User: How can a small helical binder cover a site where greasy side chains lie among charged ones and exposed backbone? The target is large ribosomal subunit protein uL10 from unclassified Candidatus Peregrinibacteria.

Target sequence: MPLTKAQKGDMIKELADQIKSAKSVVFADYQGLSVKDIKSLRKQLREKGVKYQIAKKTLIKIAAKEAGYDEIPKDILAGPVGAAFASGDEIAAAKIIYQFAKKNTNLKLRGAFFEGRVLSVEDTKKLATLPSKEELIAKLLYLIKYPIQGFHGVLHGTLAGFVRVIKAIGDKKGQTA

Starting minibinder: SEEDAGLSPEEQQEARKRRGGEASRKLFAMLDLVNELERMYANQKKHGMSGQEAAEFQRIMAKYAAAVMDYLQ

Here is the predicted structure of the unmutated complex.
């Protein structure tokens, strides 16, 4: 059944509020996904506190404009699109959708809103490939701890400095936890 | 955010857009730094590293460490 004018208005307000409160909103074309696939995607997103909502692109356009996104590329809403709202971890929605799309070619990443900025498909993919905060720390520790052959003595002072910085980060997190 | 308290809705949106622009640039720069370090590290395992290349690696490591610290705050 088509939505009434009042129902469209309510949905637009709700969408606009969600866009305003979210740290990022990731758009993906779900054409060709089975109901089972859509349920699986929603479950993975929900486990990270990401809400996935399917709505008509005309409603999303109006809601986005009300939320301060005036210049929306046509491609971001191409095809049947859903929006994933991330309020906690700003990259969780992009990462989950990107990884799901790699396994299921029917899901196509279309772009994102990131803290008031519109990201292209390419920038959204870059965001999605960003290691987690834990992985970023692990990569830093891995690179520091693994000796680079041929210049141990040259790097000694620099490595000690990096270890002190990482230790300070760890101590700061432990104190606030 | 606490900085946005007392601002008009339009002022809050403008501040949010500015923060989003800075945040995305910082994230992309950090990704570029870690990818460069991993490439240089892989090359070192195969071919070794000159003194000039080692100095560049140290410089990029320092930038990456600083970027990680900033991101985690």
């Amino acid at each position: 059944m088509p939505l009434t004018k009042a129902q469209k208005g309510d949905m637009i307000k709700e969408l606009a509020d969600q866009i305003k409160s979210a740290k990022s909103v990731v758009f993906a074309d779900y054409q060709g996904l089975s109901v089972k696939d859509i349920k699986s995607l929603r479950k993975q997103l929900r486990e990270k506190g990401v809400k996935y909502q399917i709505a008509k692109k005309t409603l999303i356009k109006i809601a986005a404009k009300e939320a301060g996104y005036d210049e929306i590329p046509k491609d971001i809403l191409a095809g049947p699109v859903g929006a994933a709202f991330a309020s906690g971890d700003e990259i969780a929605a992009a990462k989950i959708i990107y990884q799901f799309a790699k396994k299921n070619t029917n899901l196509k990443l279309r772009g994102a809103f990131f803290e008031g900025r519109v990201l292209s498909v390419e920038d959204t993919k870059k965001l999605a490939t960003l290691p987690s905060k834990e992985e970023l720390i692990a990569k830093l520790l891995y690179l520091i701890k693994y000796p680079i052959q041929g210049f141990h003595g040259v790097l000694h002072g620099t490595l000690a400095g990096f270890v002190r910085v990482i230790k300070a980060i760890g101590d700061k997190k432990g104190q606030t936890a | 955010s606490e900085e946005d308290a007392g601002l008009s809705p339009e002022e809050q949106q403008e501040a949010r857009k500015r923060r989003g622009g800075e945040a995305s640039r910082k994230l992309f720069a950090m990704l570029d730094l870690v990818n460069e370090l991993e490439r240089m590290y892989a090359n070192q395992k195969k071919h070794g590293m000159s003194g000039q290349e080692a100095a560049e690696f140290q410089r990029i490591m320092a930038k990456y460490a600083a970027a990680v610290m900033d991101y985690l705050q």

Reply: It has to bury the hydrocarbon while leaving polar groups a partner or access to water. This 73-residue binder lays two helices across the site. No affinity measurements support what follows; structures and outcomes alike are predictions. Each step is compared with the parent, the best design so far.

User: Would swapping the parent for the Y71K+L72W variant improve our hit?

Reply: No, it is a predicted setback. In the parent's second helix, Y71 hydrogen-bonds to target E90, while L72 rests against target K133, I137 and I169. The variant cannot be placed reliably, so its contacts offer no explanation.

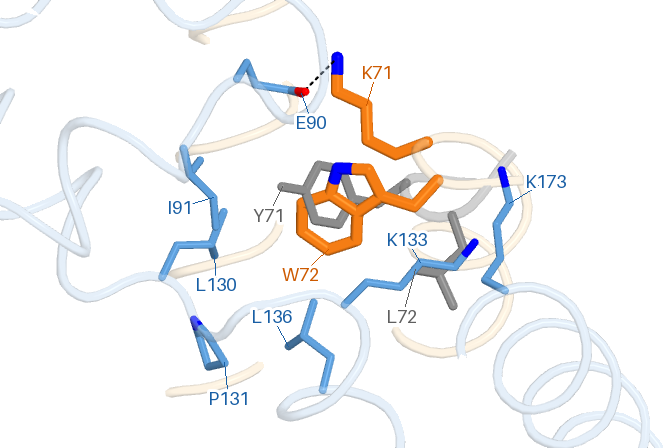
Y71K+L72W near target E90, K133 and L136, with old side chains gray, new ones orange and target residues blue. Here and below, any dashes link polar atoms that lie close in one sampled model; a bond that most other predictions lack is treated as absent in the text.

User: Explain briefly how A62P+Y71W changes binding.

Reply: It leaves predicted binding about as is. Binder position 62 shifts from target F162 to L155. Tryptophan at 71 loses the bond to target E90 but still covers K133 and L136, suggesting that this bond is dispensable.

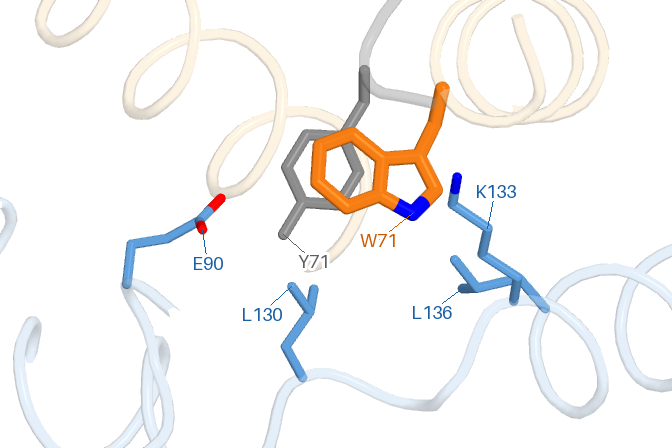
Y71W beside target E90, K133 and L136.

User: Is it true that M30Q+K45R would leave binding unaffected?

Reply: No, binding is expected to drop. In the first helix, M30 lies against target L136, and K45 only grazes target Y146. A polar amide may suit that leucine poorly, but the variant has no dependable pose, and neither mutation is isolated.

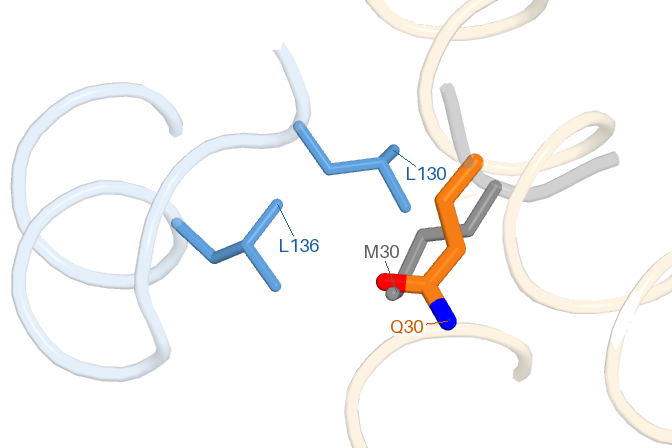
M30Q beside target L130 and L136.

User: Would you expect G21A+L27F to loosen the binder's hold?

Reply: Yes, the modelled hold loosens. Binder G21 brushes target R117, and binder L27 nestles against target F114 and L130. Both mutations add bulk, so crowding is plausible, though the variant's placement is too uncertain to show it.

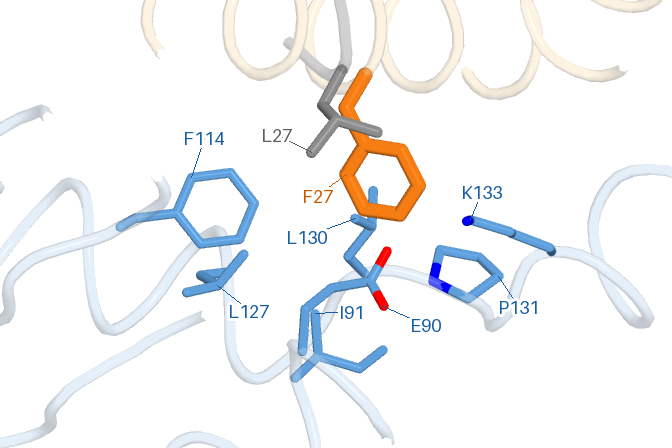
L27F among target F114, L127 and L130.

User: Does Q13I+S24L favour or disfavour binding?

Reply: It strongly favours predicted binding, and this variant becomes the parent. Binder I13 gives up a hydrogen bond to the backbone of target A67 but stays against G68. At binder position 24, serine touches target F114 and hydrogen-bonds to R117, whereas leucine packs against both and reaches L119. Binder K17 also gains a backbone hydrogen bond to target R117. Filling this largely nonpolar patch probably helps, though the mutations share the credit.

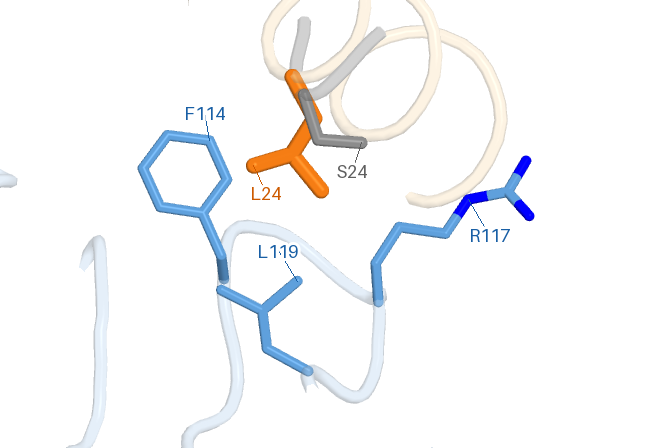
S24L beside target F114, R117 and L119.

User: Would replacing the parent with the F28Y+A54F variant be an improvement?

Reply: No, it is a computed setback. Binder Y28 hydrogen-bonds to the backbone of target D123 but loses phenylalanine's contact with L127. Binder F54 meets target I148, F151 and V154, where alanine hardly reaches I148, while binder M61 loses target I144. The new contacts may not repay the disturbed packing.

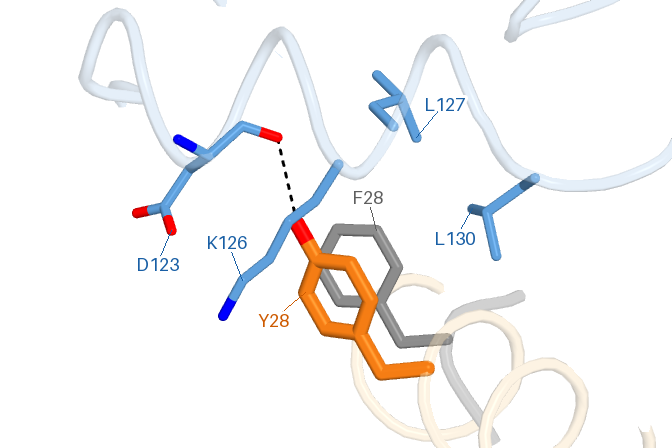
F28Y beside target D123, K126 and L127.

User: How does A65Y+D70Q change binding?

Reply: Predicted binding stays much the same. Binder Y65 keeps alanine's contact with target L140 and adds F162, with no evident benefit. Binder position 70 has no lasting partner in either form.

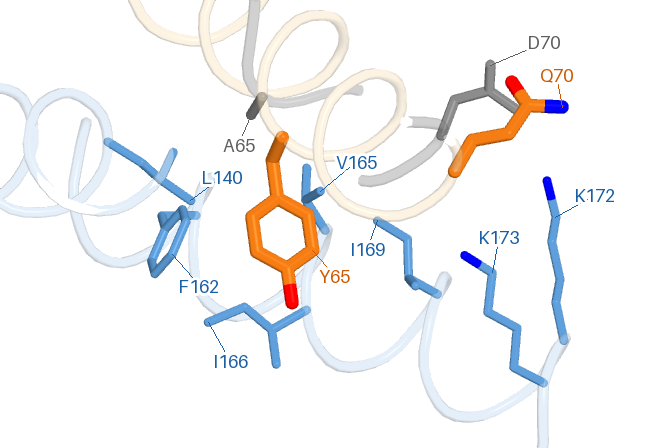
A65Y+D70Q with target L140, F162 and I169.

User: Would L31Q+Q52E leave binding unaffected?

Reply: No, predicted binding drops. Binder L31 lies against target K126 and L130, and glutamine retains only L130. Binder position 52 makes no steady contact either way, so lost hydrophobic packing at 31 is the likelier cause.

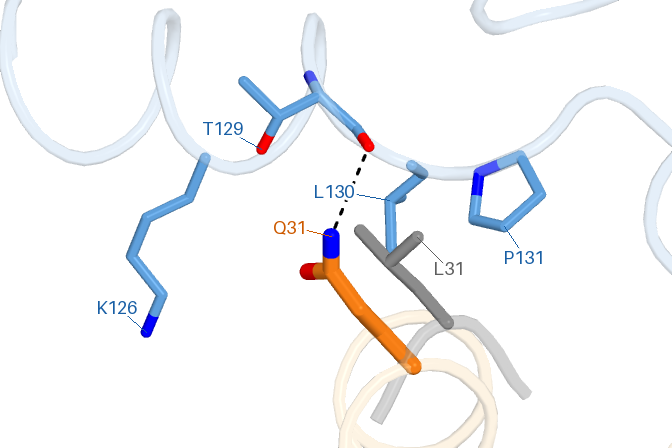
L31Q beside target K126 and L130.

User: Should R16E+Y41I loosen the hold?

Reply: Yes, the predicted hold loosens greatly. Binder R16 hydrogen-bonds to the backbone of target K20 and A22 and forms a salt bridge with E115. Glutamate loses these bonds and puts like charges near each other. Binder I41 keeps target L143 and Y146 but loses Y142, and binder V34 and Q44 also shed packing contacts. The charge reversal is a plausible culprit, though it is not isolated.

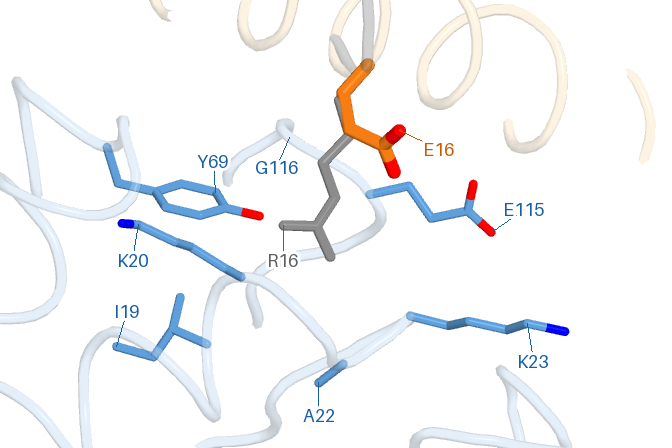
R16E near target K20, A22 and E115.

User: Comment on whether Y41V+Q44D favours or disfavours binding.

Reply: It favours binding in the prediction, and both mutations carry forward. Binder V41 keeps target Y146 but gives up Y142 and L143, while binder Y64 picks up that leucine. Binder D44, like the glutamine before it, hydrogen-bonds to target Y146 and rests against it. These contacts do not clearly explain the gain, but tyrosine at 41 appears unnecessary.

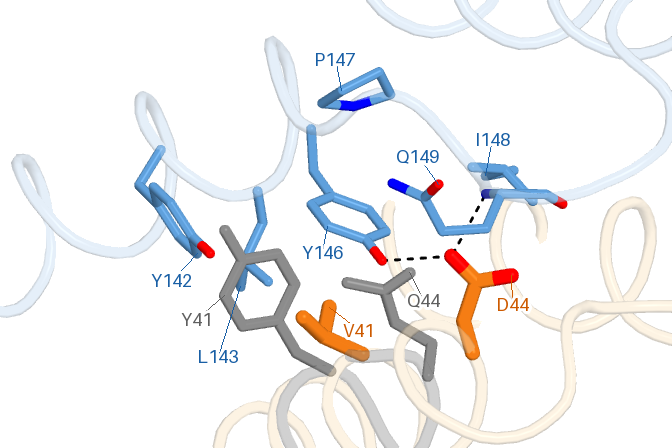
Y41V+Q44D beside target Y142, L143 and Y146.

User: Would moving to L24Y+A65L improve our hit?

Reply: No, this step is a predicted setback. Binder Y24 touches target R117 as well as F114 and L119, and binder L65 adds target F162. However, binder K17 loses its backbone bond to target R117, and binder F28 and L31 shift partners. The larger ring may be nudging the first helix out of place.

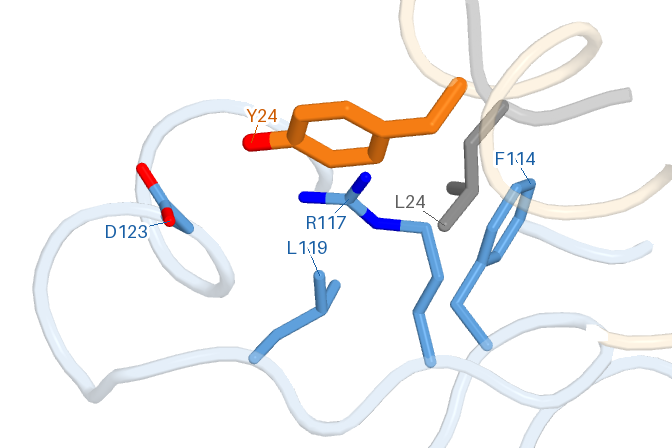
L24Y beside target F114, R117 and L119.

User: What does G20H+L27V do to binding?

Reply: It sharply erodes predicted binding. Binder H20 presses on target E115, which glycine only skims, and binder position 27 moves from target F114 to L130. Binder R16 loses its bonds to the target backbone, and I13 leaves target G68, suggesting that this end of the helix is dislodged.

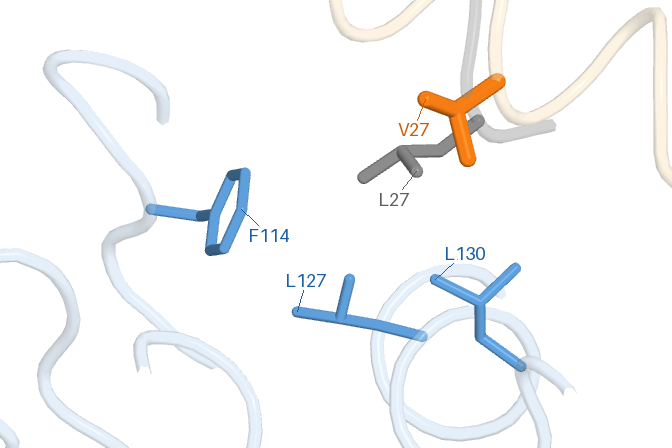
L27V among target F114, L127 and L130.

User: Is it true that M30F+G48S makes no difference?

Reply: No, computed binding falls steeply. Binder F30 touches target L136 just as methionine does, and S48 in the binder's loop gains only a glancing contact with target Q149. The contacts do not explain so large a loss.

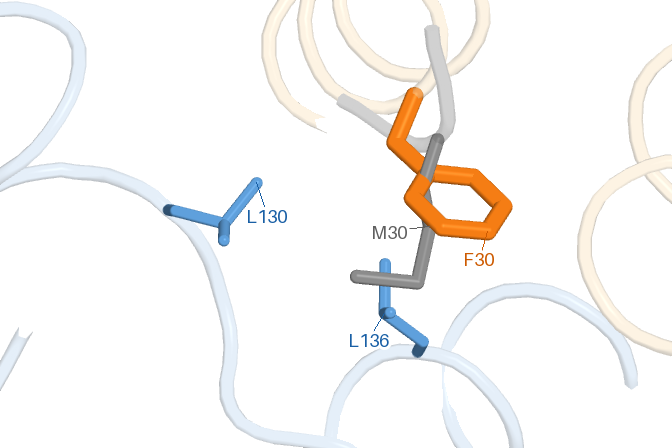
M30F beside target L130 and L136.

User: Would you expect M61L+Y64F to weaken the grip?

Reply: No, the modelled grip tightens, and this becomes the parent. Binder L61 keeps target L143 and I144. Binder F64 loses tyrosine's hydrogen bond to the backbone of target L136 but still covers L136, L140 and L143. The packing partners are unchanged, so any reason is an inference: leucine is less flexible than methionine, and phenylalanine has no hydroxyl to bury.

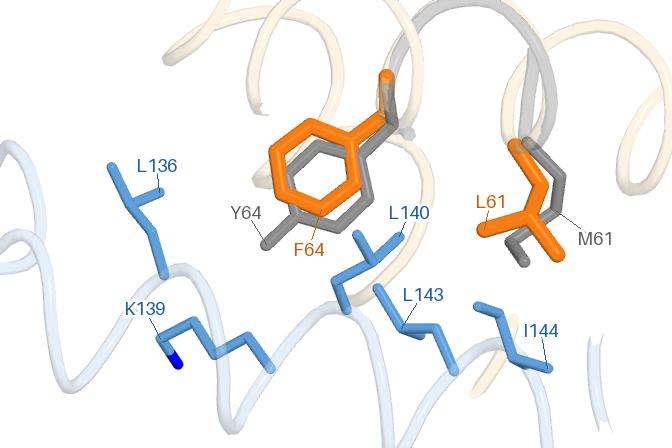
M61L+Y64F against target L136, L140, L143 and I144.

User: Is I13V+K17R favourable or unfavourable for binding?

Reply: Neither, by prediction. Binder V13 still touches target G68. Binder R17 keeps lysine's contacts with target G116 and R117 and adds a hydrogen bond to the G68 backbone, without a net gain.

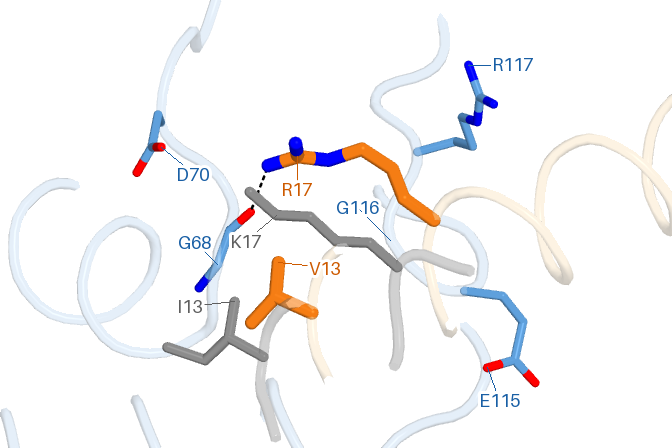
I13V+K17R near target G68, G116 and R117.

User: Would the K17R+G51A variant improve on the parent?

Reply: No, it is predicted to be a lateral change. Binder R17 again bonds to the backbone of target G68 and here adds a salt bridge to target D70, while binder A51 just brushes target F151. Competition from water may leave such polar links worth little.

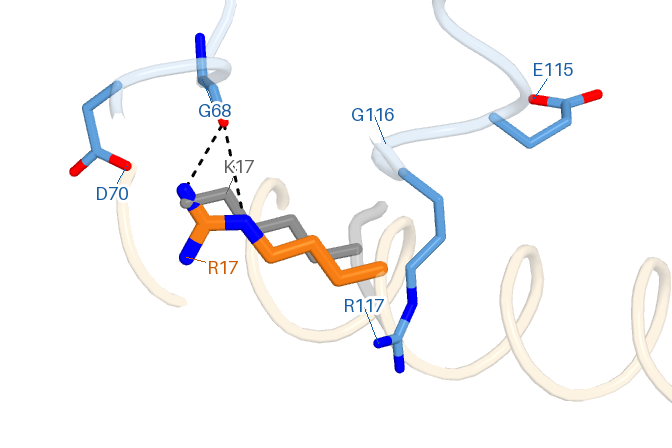
K17R near target G68, D70 and R117.

User: Explain how K17R+A55I affects binding.

Reply: Expected binding stays about level. Binder R17 repeats its bond to target G68, and binder position 55 finds no steady partner as alanine or isoleucine. The parent keeps K17.

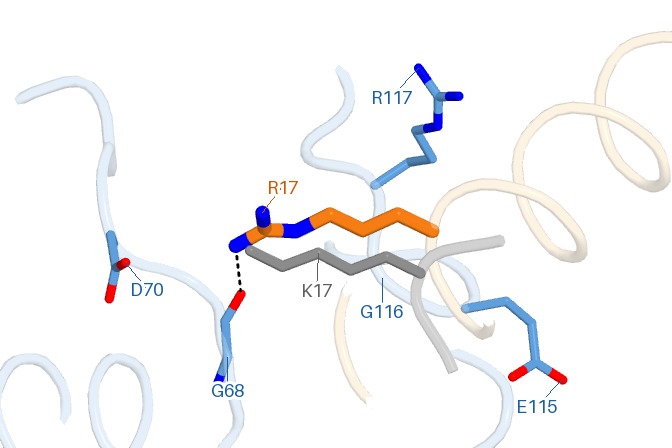
K17R beside target G68, G116 and R117.

User: Would binding be unaffected by V34L+G51A?

Reply: Yes, essentially unaffected in the prediction. Binder L34 keeps valine's contact with target K139 and also reaches P131, while binder A51 makes no lasting contact. There seems to be room for leucine but little reward.

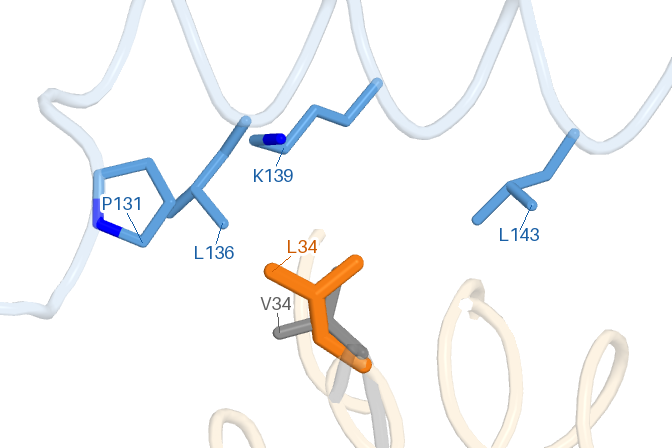
V34L beside target P131 and K139.

User: Which design comes out best overall?

Reply: The one carrying Q13I+S24L+Y41V+Q44D+M61L+Y64F. It is predicted to bind far better than the start, with a confidently modelled interface.

Its sequence: SEEDAGLSPEEQIEARKRRGGEALRKLFAMLDLVNELERMVANDKKHGMSGQEAAEFQRILAKFAAAVMDYLQ

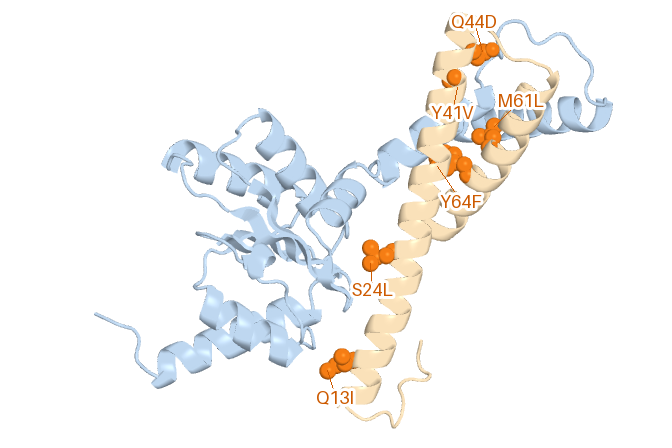
The whole final complex, with the target pale blue, the binder pale orange and side chains that differ from the start as orange spheres.

User: What does this target want from a binder?

Reply: The predictions favour well-fitted nonpolar side chains on both helices. In the first, binder L24 covers target F114, R117 and L119, and binder L27, F28, M30 and L31 extend the strip over target L127, L130 and L136. In the second, binder L61 and F64 meet target L136, L140, L143 and I144, with binder Y71 and L72 against target K133. Branched aliphatic residues suit binder positions 13 and 41 in the favoured pairings.

Around that core, the best design pairs binder R16 with target E115 and nearby backbone, binder D32 and E38 with target K126 and K139 respectively, and binder D44 with target Y146 and Q149.

Because the mutations come in pairs, warnings about single positions are tentative. The predictions disfavour variants with an acid at binder position 16, glutamine at 30 or 31, aromatic rings at 24, 27 or 30, or tyrosine at 28, as well as G20H+L27V and Y71K+L72W. Extra contacts from binder positions 17, 34 and 65 bring no predicted gain, so preserving the fit of the core appears to matter more than adding contacts.